Side-chain swaps in a nanobody against a thioredoxin-like protein

The target was the thioredoxin-like fold domain-containing protein from Candidatus Hakubella thermalkaliphila.

Target sequence: MVVKVFWQERCPNCPQAKALGERLEEEGLQVEYWDVRMVSGLTEAILHDVMSTPSVVLVDENEQELAAWRSTTPSYHEVRKLLVD

Starting nanobody, numbered sequentially: QVQLVESGGGLVQAGGSLRLSCGASGTTVSNLFVGWYRQASGKQRELVASISPDGEIFYADSVKGRFTISRDNAKNTVYLQMNSLKPEDTAVYYCKAAELPEDGWSLYWGQGTQVTVSS

This is the structural model for those sequences.
Amino acid sequence: MVVKVFWQERCPNCPQAKALGERLEEEGLQVEYWDVRMVSGLTEAILHDVMSTPSVVLVDENEQELAAWRSTTPSYHEVRKLLVD
Amino acid sequence: QVQLVESGGGLVQAGGSLRLSCGASGTTVSNLFVGWYRQASGKQRELVASISPDGEIFYADSVKGRFTISRDNAKNTVYLQMNSLKPEDTAVYYCKAAELPEDGWSLYWGQGTQVTVSS
């Protein structure tokens, strides 16, 4: 499983999404950080129909979307609940 | 209004080539991010290639060395040259574009064009 964090500079709520990603990494999860001002990051964001930052997307080993929080950051517990399920 | 129209899809033998076109109207294509995505029947959509307004290019690993994205500003069109096609490249190919505003972006997409690669 991979947690994808979509972020950009000058984004007031992006620090919370990055902090969530760091906490999940400390717990042993794979986390990817995608800067949407880079062509690679925007390409990835548009794959998941992300239209703004912050956004968080959880995918399985086959890149299938399990959950998405678009234009917001989920709580740590919201994400952990899906991973134990 | 911005409109995108894909063309150039079809049936081709493995090892063959096709060139897809994404023609834009209602805007200048050089101001857009343009990406090609594909979706095979029963599978998740996957990224293929993209080009930014300043000309930065991205390719998925599965198509590097075989596919080339390009932009012709005079024709207001983005192309995807697909060489060395394989049966696993069979999918509906969509071009998607984004205008890059400061706080978010508007998405536009075409109807898709079918590419079928036979063995």

All structures and binding effects here were computed, and it would take experiments to confirm them.

The first candidate, Phe58Trp/Pro101Asn/Leu107Gly, ranked far lower than the starting nanobody, which remained the baseline. Phe58 had rested on target Val39, Ser40 and Thr43, and Leu107 on target Ile46 and Met51, while Pro101 had no stable partner. The candidate could not be placed reliably. Stripping away the leucine or enlarging the ring could each have spoiled the fit.

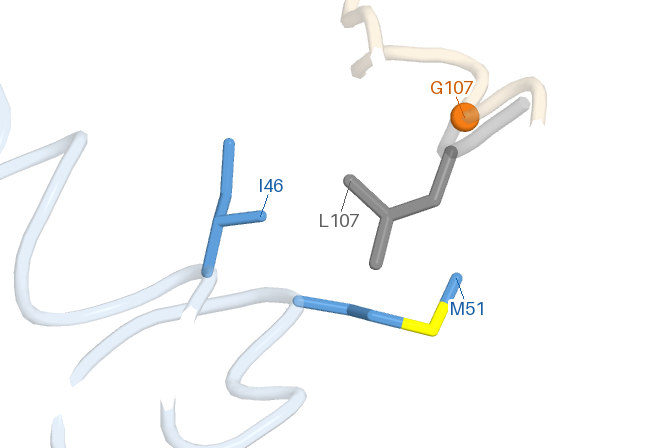
Leu107Gly overlaid on the earlier pose, with the old side chain gray, the new residue orange, and target Ile46 and Met51 blue. The close-ups each come from a single predicted structure, whose polar contacts are dashed; a bond that most other predictions lack is treated as absent in the text.

Gly104Ser increased predicted affinity and became the baseline. This CDR3 glycine had only grazed target Met51 and Ser52, whereas serine settled against the latter. A small side chain may have filled a gap or steadied the loop.

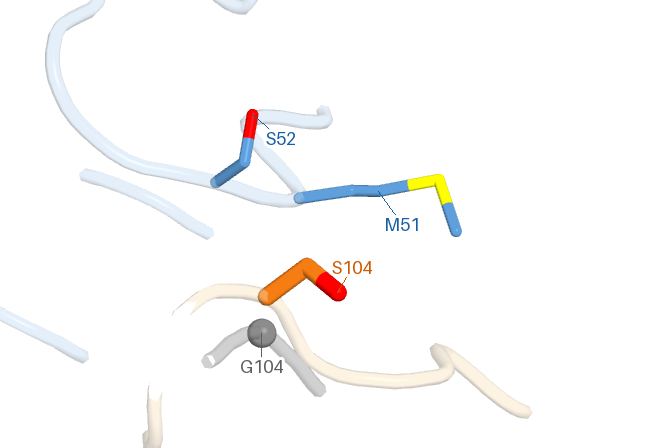
Gly104Ser beside target Met51 and Ser52.

With Thr28Ile, the ranking was essentially unchanged, and the swap was dropped. Neither side chain at this CDR1 position made lasting contact with the target.

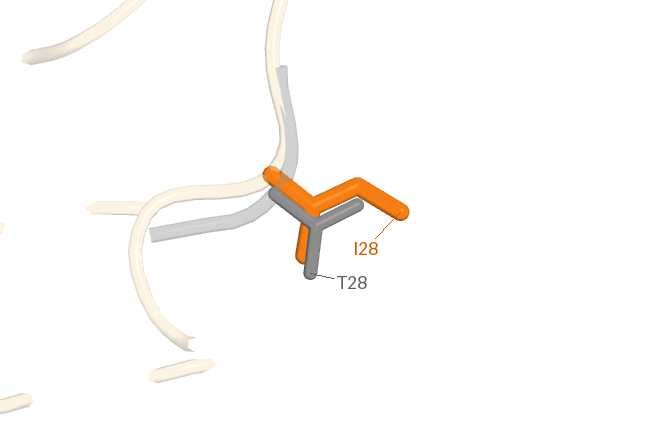
Thr28Ile, with no target residue near enough to draw.

Phe33Asp/Ser50Gly sharply decreased predicted affinity. In the baseline, Phe33 of CDR1 covered Val39, Leu42, Thr43 and Ile46 on a target helix, and Ser50 of CDR2 hydrogen-bonded to that same threonine. No dependable complex emerged. Putting a charge against a largely hydrophobic surface was probably costly, though the serine hydroxyl disappeared too.

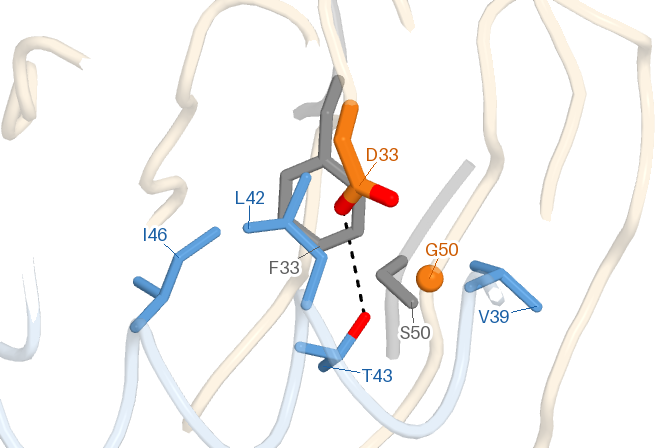
Phe33Asp/Ser50Gly with target Val39, Leu42, Thr43 and Ile46.

Pro53Glu/Leu100Val/Asp103Phe ranked higher, and all three swaps were carried forward. Binder position 53 stayed out of contact, and Val100 only brushed target Arg37. Where Asp103 had scarcely reached the surface, phenylalanine lay against target Gln8, Arg10 and Cys11, its backbone hydrogen-bonding to Gln8 and to the backbone of target Thr53. Binder Pro101 also gained contacts with target Gln8 and Arg37, and binder Ser52 with target Val39. A ring seating CDR3 against these loops seemed the likeliest explanation, although that swap was never tested alone.

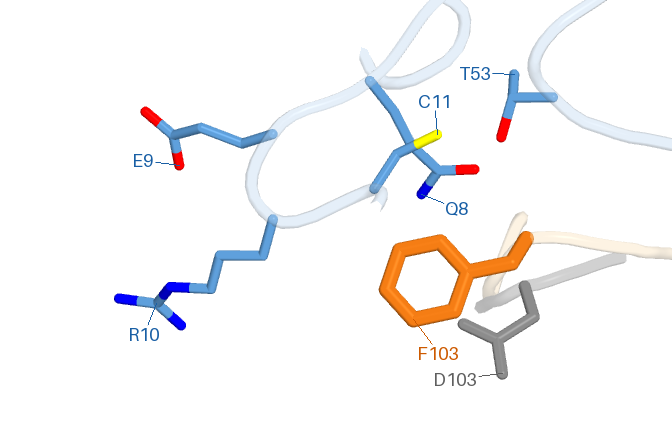
Asp103Phe with target Gln8, Glu9, Arg10, Cys11 and Thr53.

The next candidate, Ser52Asn/Glu99Arg/Pro101Gly, ranked about level with the baseline and was not kept. Asn52 preserved the contact with target Val39, and binder position 99 remained unengaged. Glycine gave up the proline's packing against target Val36, Arg37 and Leu42 and its backbone hydrogen bond to target Gln8. Binder Phe103 also lost its bond to Gln8, but it reached target Pro12 and binder Glu102 bonded to Gln8 instead, perhaps compensating.

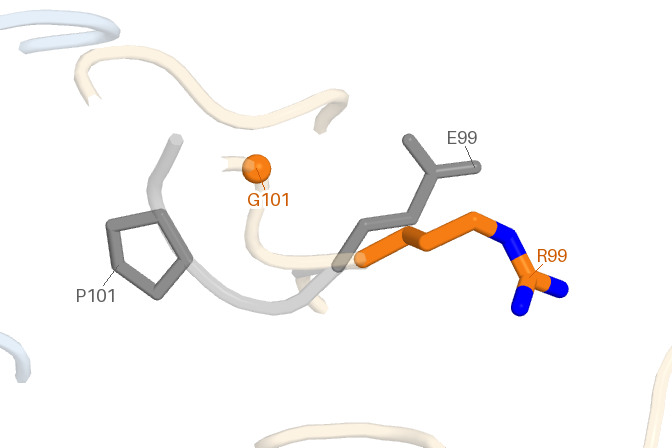
Glu99Arg/Pro101Gly, with the old binder overlaid on the new pose and no target residue within drawing range.

Phe33Tyr/Ser50Asn/Ile57Val produced a large decrease in predicted affinity. Tyr33 retained the ring's partners, both it and Asn50 hydrogen-bonded to target Thr43, and Val57 lost only a glancing contact. However, framework Tyr37 lost its packing and hydrogen bond to that threonine, and binder Phe58 left target Ser40. The larger polar groups may have crowded the helix out of its seat.

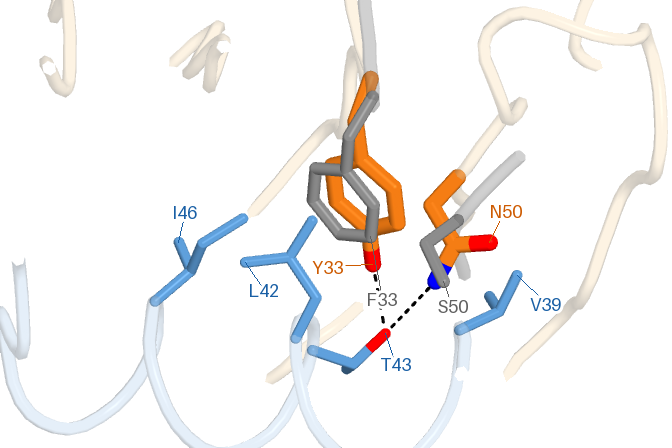
Phe33Tyr/Ser50Asn with target Val39, Leu42, Thr43 and Ile46.

Val29Ile made no appreciable difference to the ranking and was set aside. Neither residue at this CDR1 site engaged the target, although framework Gln44 lost a hydrogen bond to the backbone of target Asn62.

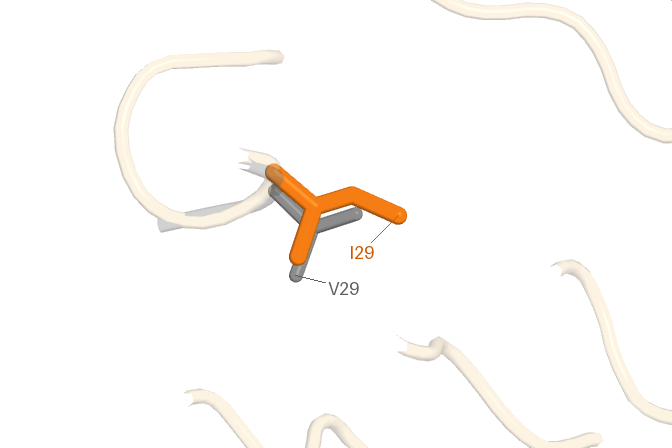
Val29Ile, with no target residue close enough to show.

Ile57Thr/Ala98Pro ranked much lower, and its binding mode was uncertain. Ile57 had merely skimmed target Val39, and Ala98 target Leu42 and Ile46, so lost contacts explained little. Proline restricts the backbone and removes an amide hydrogen, which might have distorted the base of CDR3.

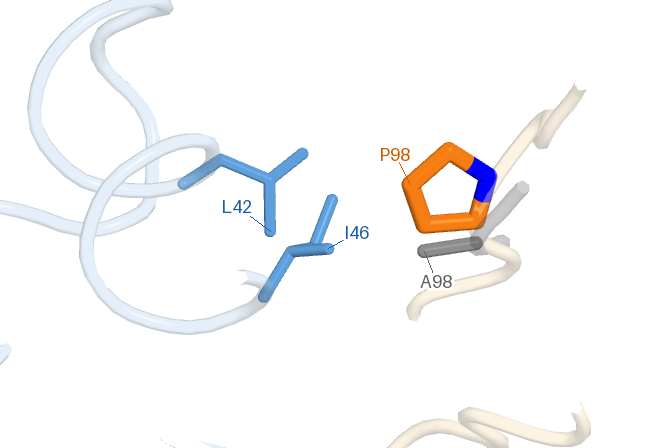
Ala98Pro near target Leu42 and Ile46.

For Phe33Ile/Lys96Thr, predicted affinity decreased. Ile33 reached only target Leu42, giving up Val39, Thr43 and Ile46, while Thr96 touched Ile46 as the lysine had. Binder Ala98 and Trp109 also picked up target Ile46, but binder Tyr37 and Ser50 no longer packed against target Thr43. A branched aliphatic side chain apparently could not span the helix like a ring, though the lysine's removal may have contributed.

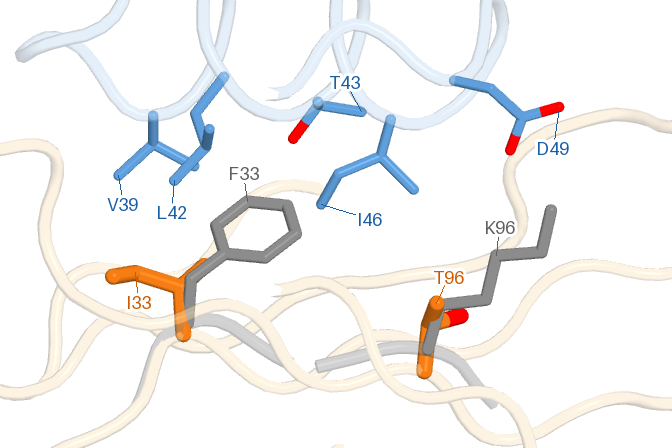
Phe33Ile/Lys96Thr with target Val39, Leu42, Thr43, Ile46 and Asp49.

Val29Ile/Ser52Asn ranked higher and became the baseline. Ile29 remained away from the target, Asn52 met target Val39 as serine had, and binder Phe33 lost its contact with that valine. The contacts did not explain the gain, and each swap had earlier appeared in a candidate that ranked level.

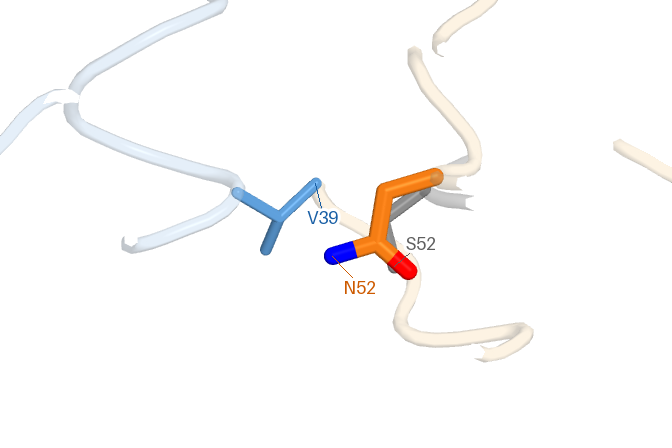
Ser52Asn beside target Val39.

Ser50His/Phe58Ser/Phe103Trp ranked far lower and gave no trustworthy pose. It put bulk where Ser50 had bonded to target Thr43, removed the ring covering target Val39, Ser40 and Thr43, and enlarged the ring beside target Gln8, Arg10 and Cys11. Any of these could have been responsible.

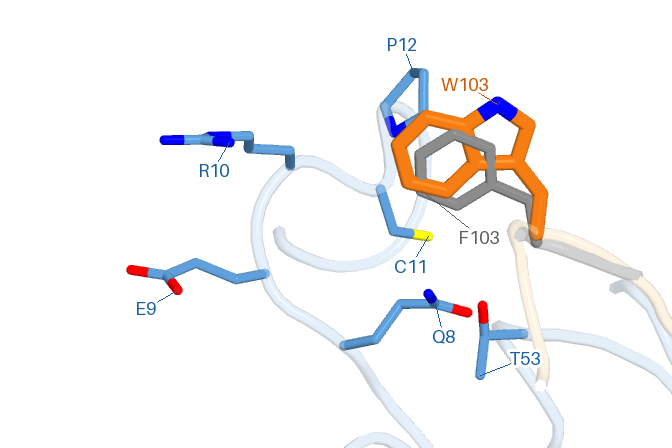
Phe103Trp with target Gln8, Glu9, Arg10, Cys11, Pro12 and Thr53.

Pro101Leu decreased predicted affinity. Leucine kept neither the proline's packing against target Val36, Arg37 and Leu42 nor its backbone bond to target Gln8. Neighboring contacts shifted much as they had with glycine, but this time binder Glu102 also lost a salt bridge to target Arg37. Proline probably helped shape the loop, and the accompanying swaps may have masked its loss in the glycine candidate.

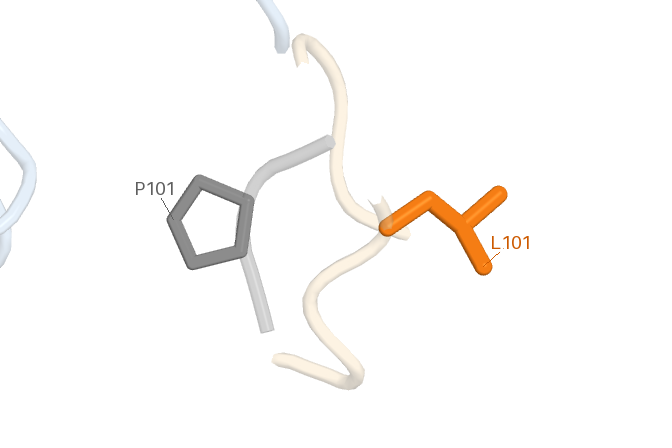
Pro101Leu, with the old binder overlaid on the new pose and no target residue near enough to draw.

Ser50Gln/Phe103Asn/Trp105Ile brought a steep decrease in predicted affinity. Trp105 in CDR3 had nestled among target Val36, Leu42 and the loop from Val50 to Thr53, hydrogen-bonding to the backbones of Val50 and Met51. Without a reliable complex, the loss of both aromatic rings could not be separated from possible crowding by Gln50.

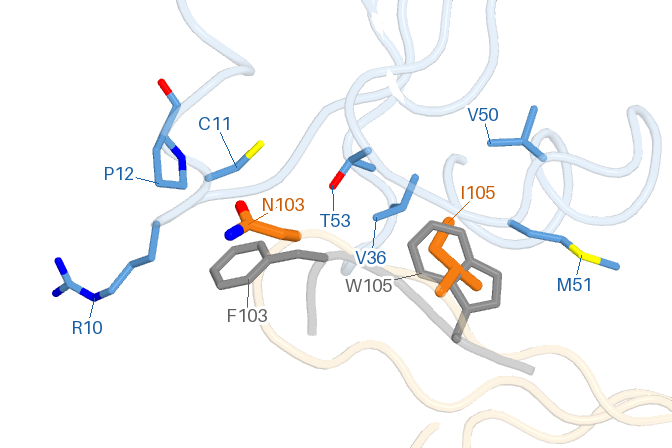
Phe103Asn/Trp105Ile with target Arg10, Cys11, Pro12, Val36, Val50, Met51 and Thr53.

Phe33Ser/Ser50Arg ranked much lower. Arg50 still hydrogen-bonded to target Thr43, but Ser33 only grazed target Leu42, and binder Phe58 lifted off target Ser40 and Thr43. Keeping a hydrogen bond apparently could not make up for lost aromatic packing.

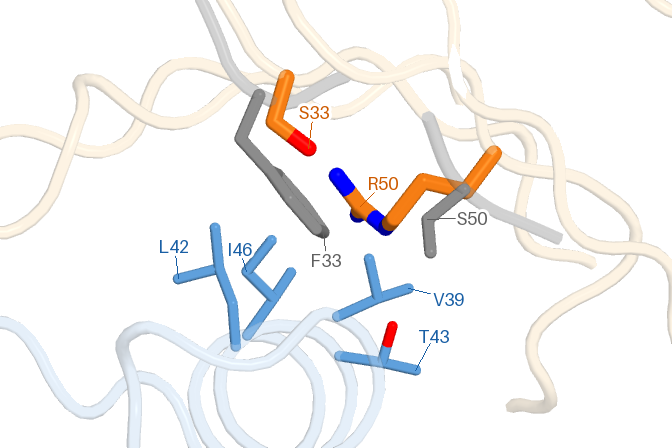
Phe33Ser/Ser50Arg with target Val39, Leu42, Thr43 and Ile46.

With Asn52Trp/Trp105His/Ser106Met, predicted affinity decreased greatly, and no convincing pose was found. Ser106 had made only slight contact with target Met51. Histidine was plausibly too small and polar for the tryptophan's site, while Trp52 may have crowded target Val39.

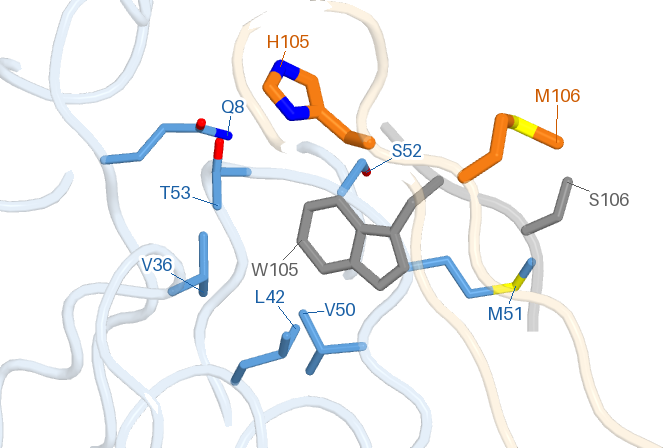
Trp105His/Ser106Met with target Gln8, Val36, Leu42 and Val50 through Thr53.

The best design carried Val29Ile/Ser52Asn/Pro53Glu/Leu100Val/Asp103Phe/Gly104Ser and ranked far higher than the start, with a confidently predicted interface.

Final sequence: QVQLVESGGGLVQAGGSLRLSCGASGTTISNLFVGWYRQASGKQRELVASINEDGEIFYADSVKGRFTISRDNAKNTVYLQMNSLKPEDTAVYYCKAAEVPEFSWSLYWGQGTQVTVSS

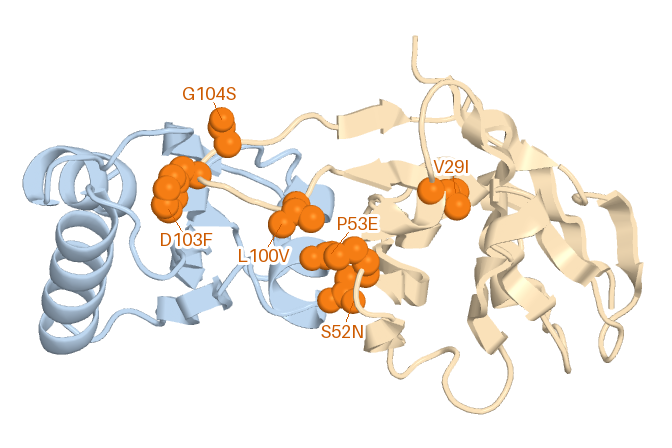
The final complex, with the target pale blue, the binder pale orange and the changed side chains as orange spheres.

Overall, the predictions favored aromatic cover for the target helix from Val39 to Leu47, supplied by binder Phe33, Tyr37 and Phe58, with a small Ser50 hydrogen-bonding to target Thr43. Against the neighboring loops they favored a CDR3 with a rigid Pro101, an aromatic Phe103, a small Ser104, a large Trp105 and a hydrophobic Leu107. Salt bridges completed the modelled interface, from binder Arg45 and Lys96 to target Asp49 and from binder Glu102 to target Arg37. Candidates that replaced binder Phe33, Ser50, Phe58 or Trp105, put proline at 98 or cut Leu107 to glycine all ranked lower. Those swaps always came in combinations, so their individual costs remained uncertain, but the predictions argued for avoiding them.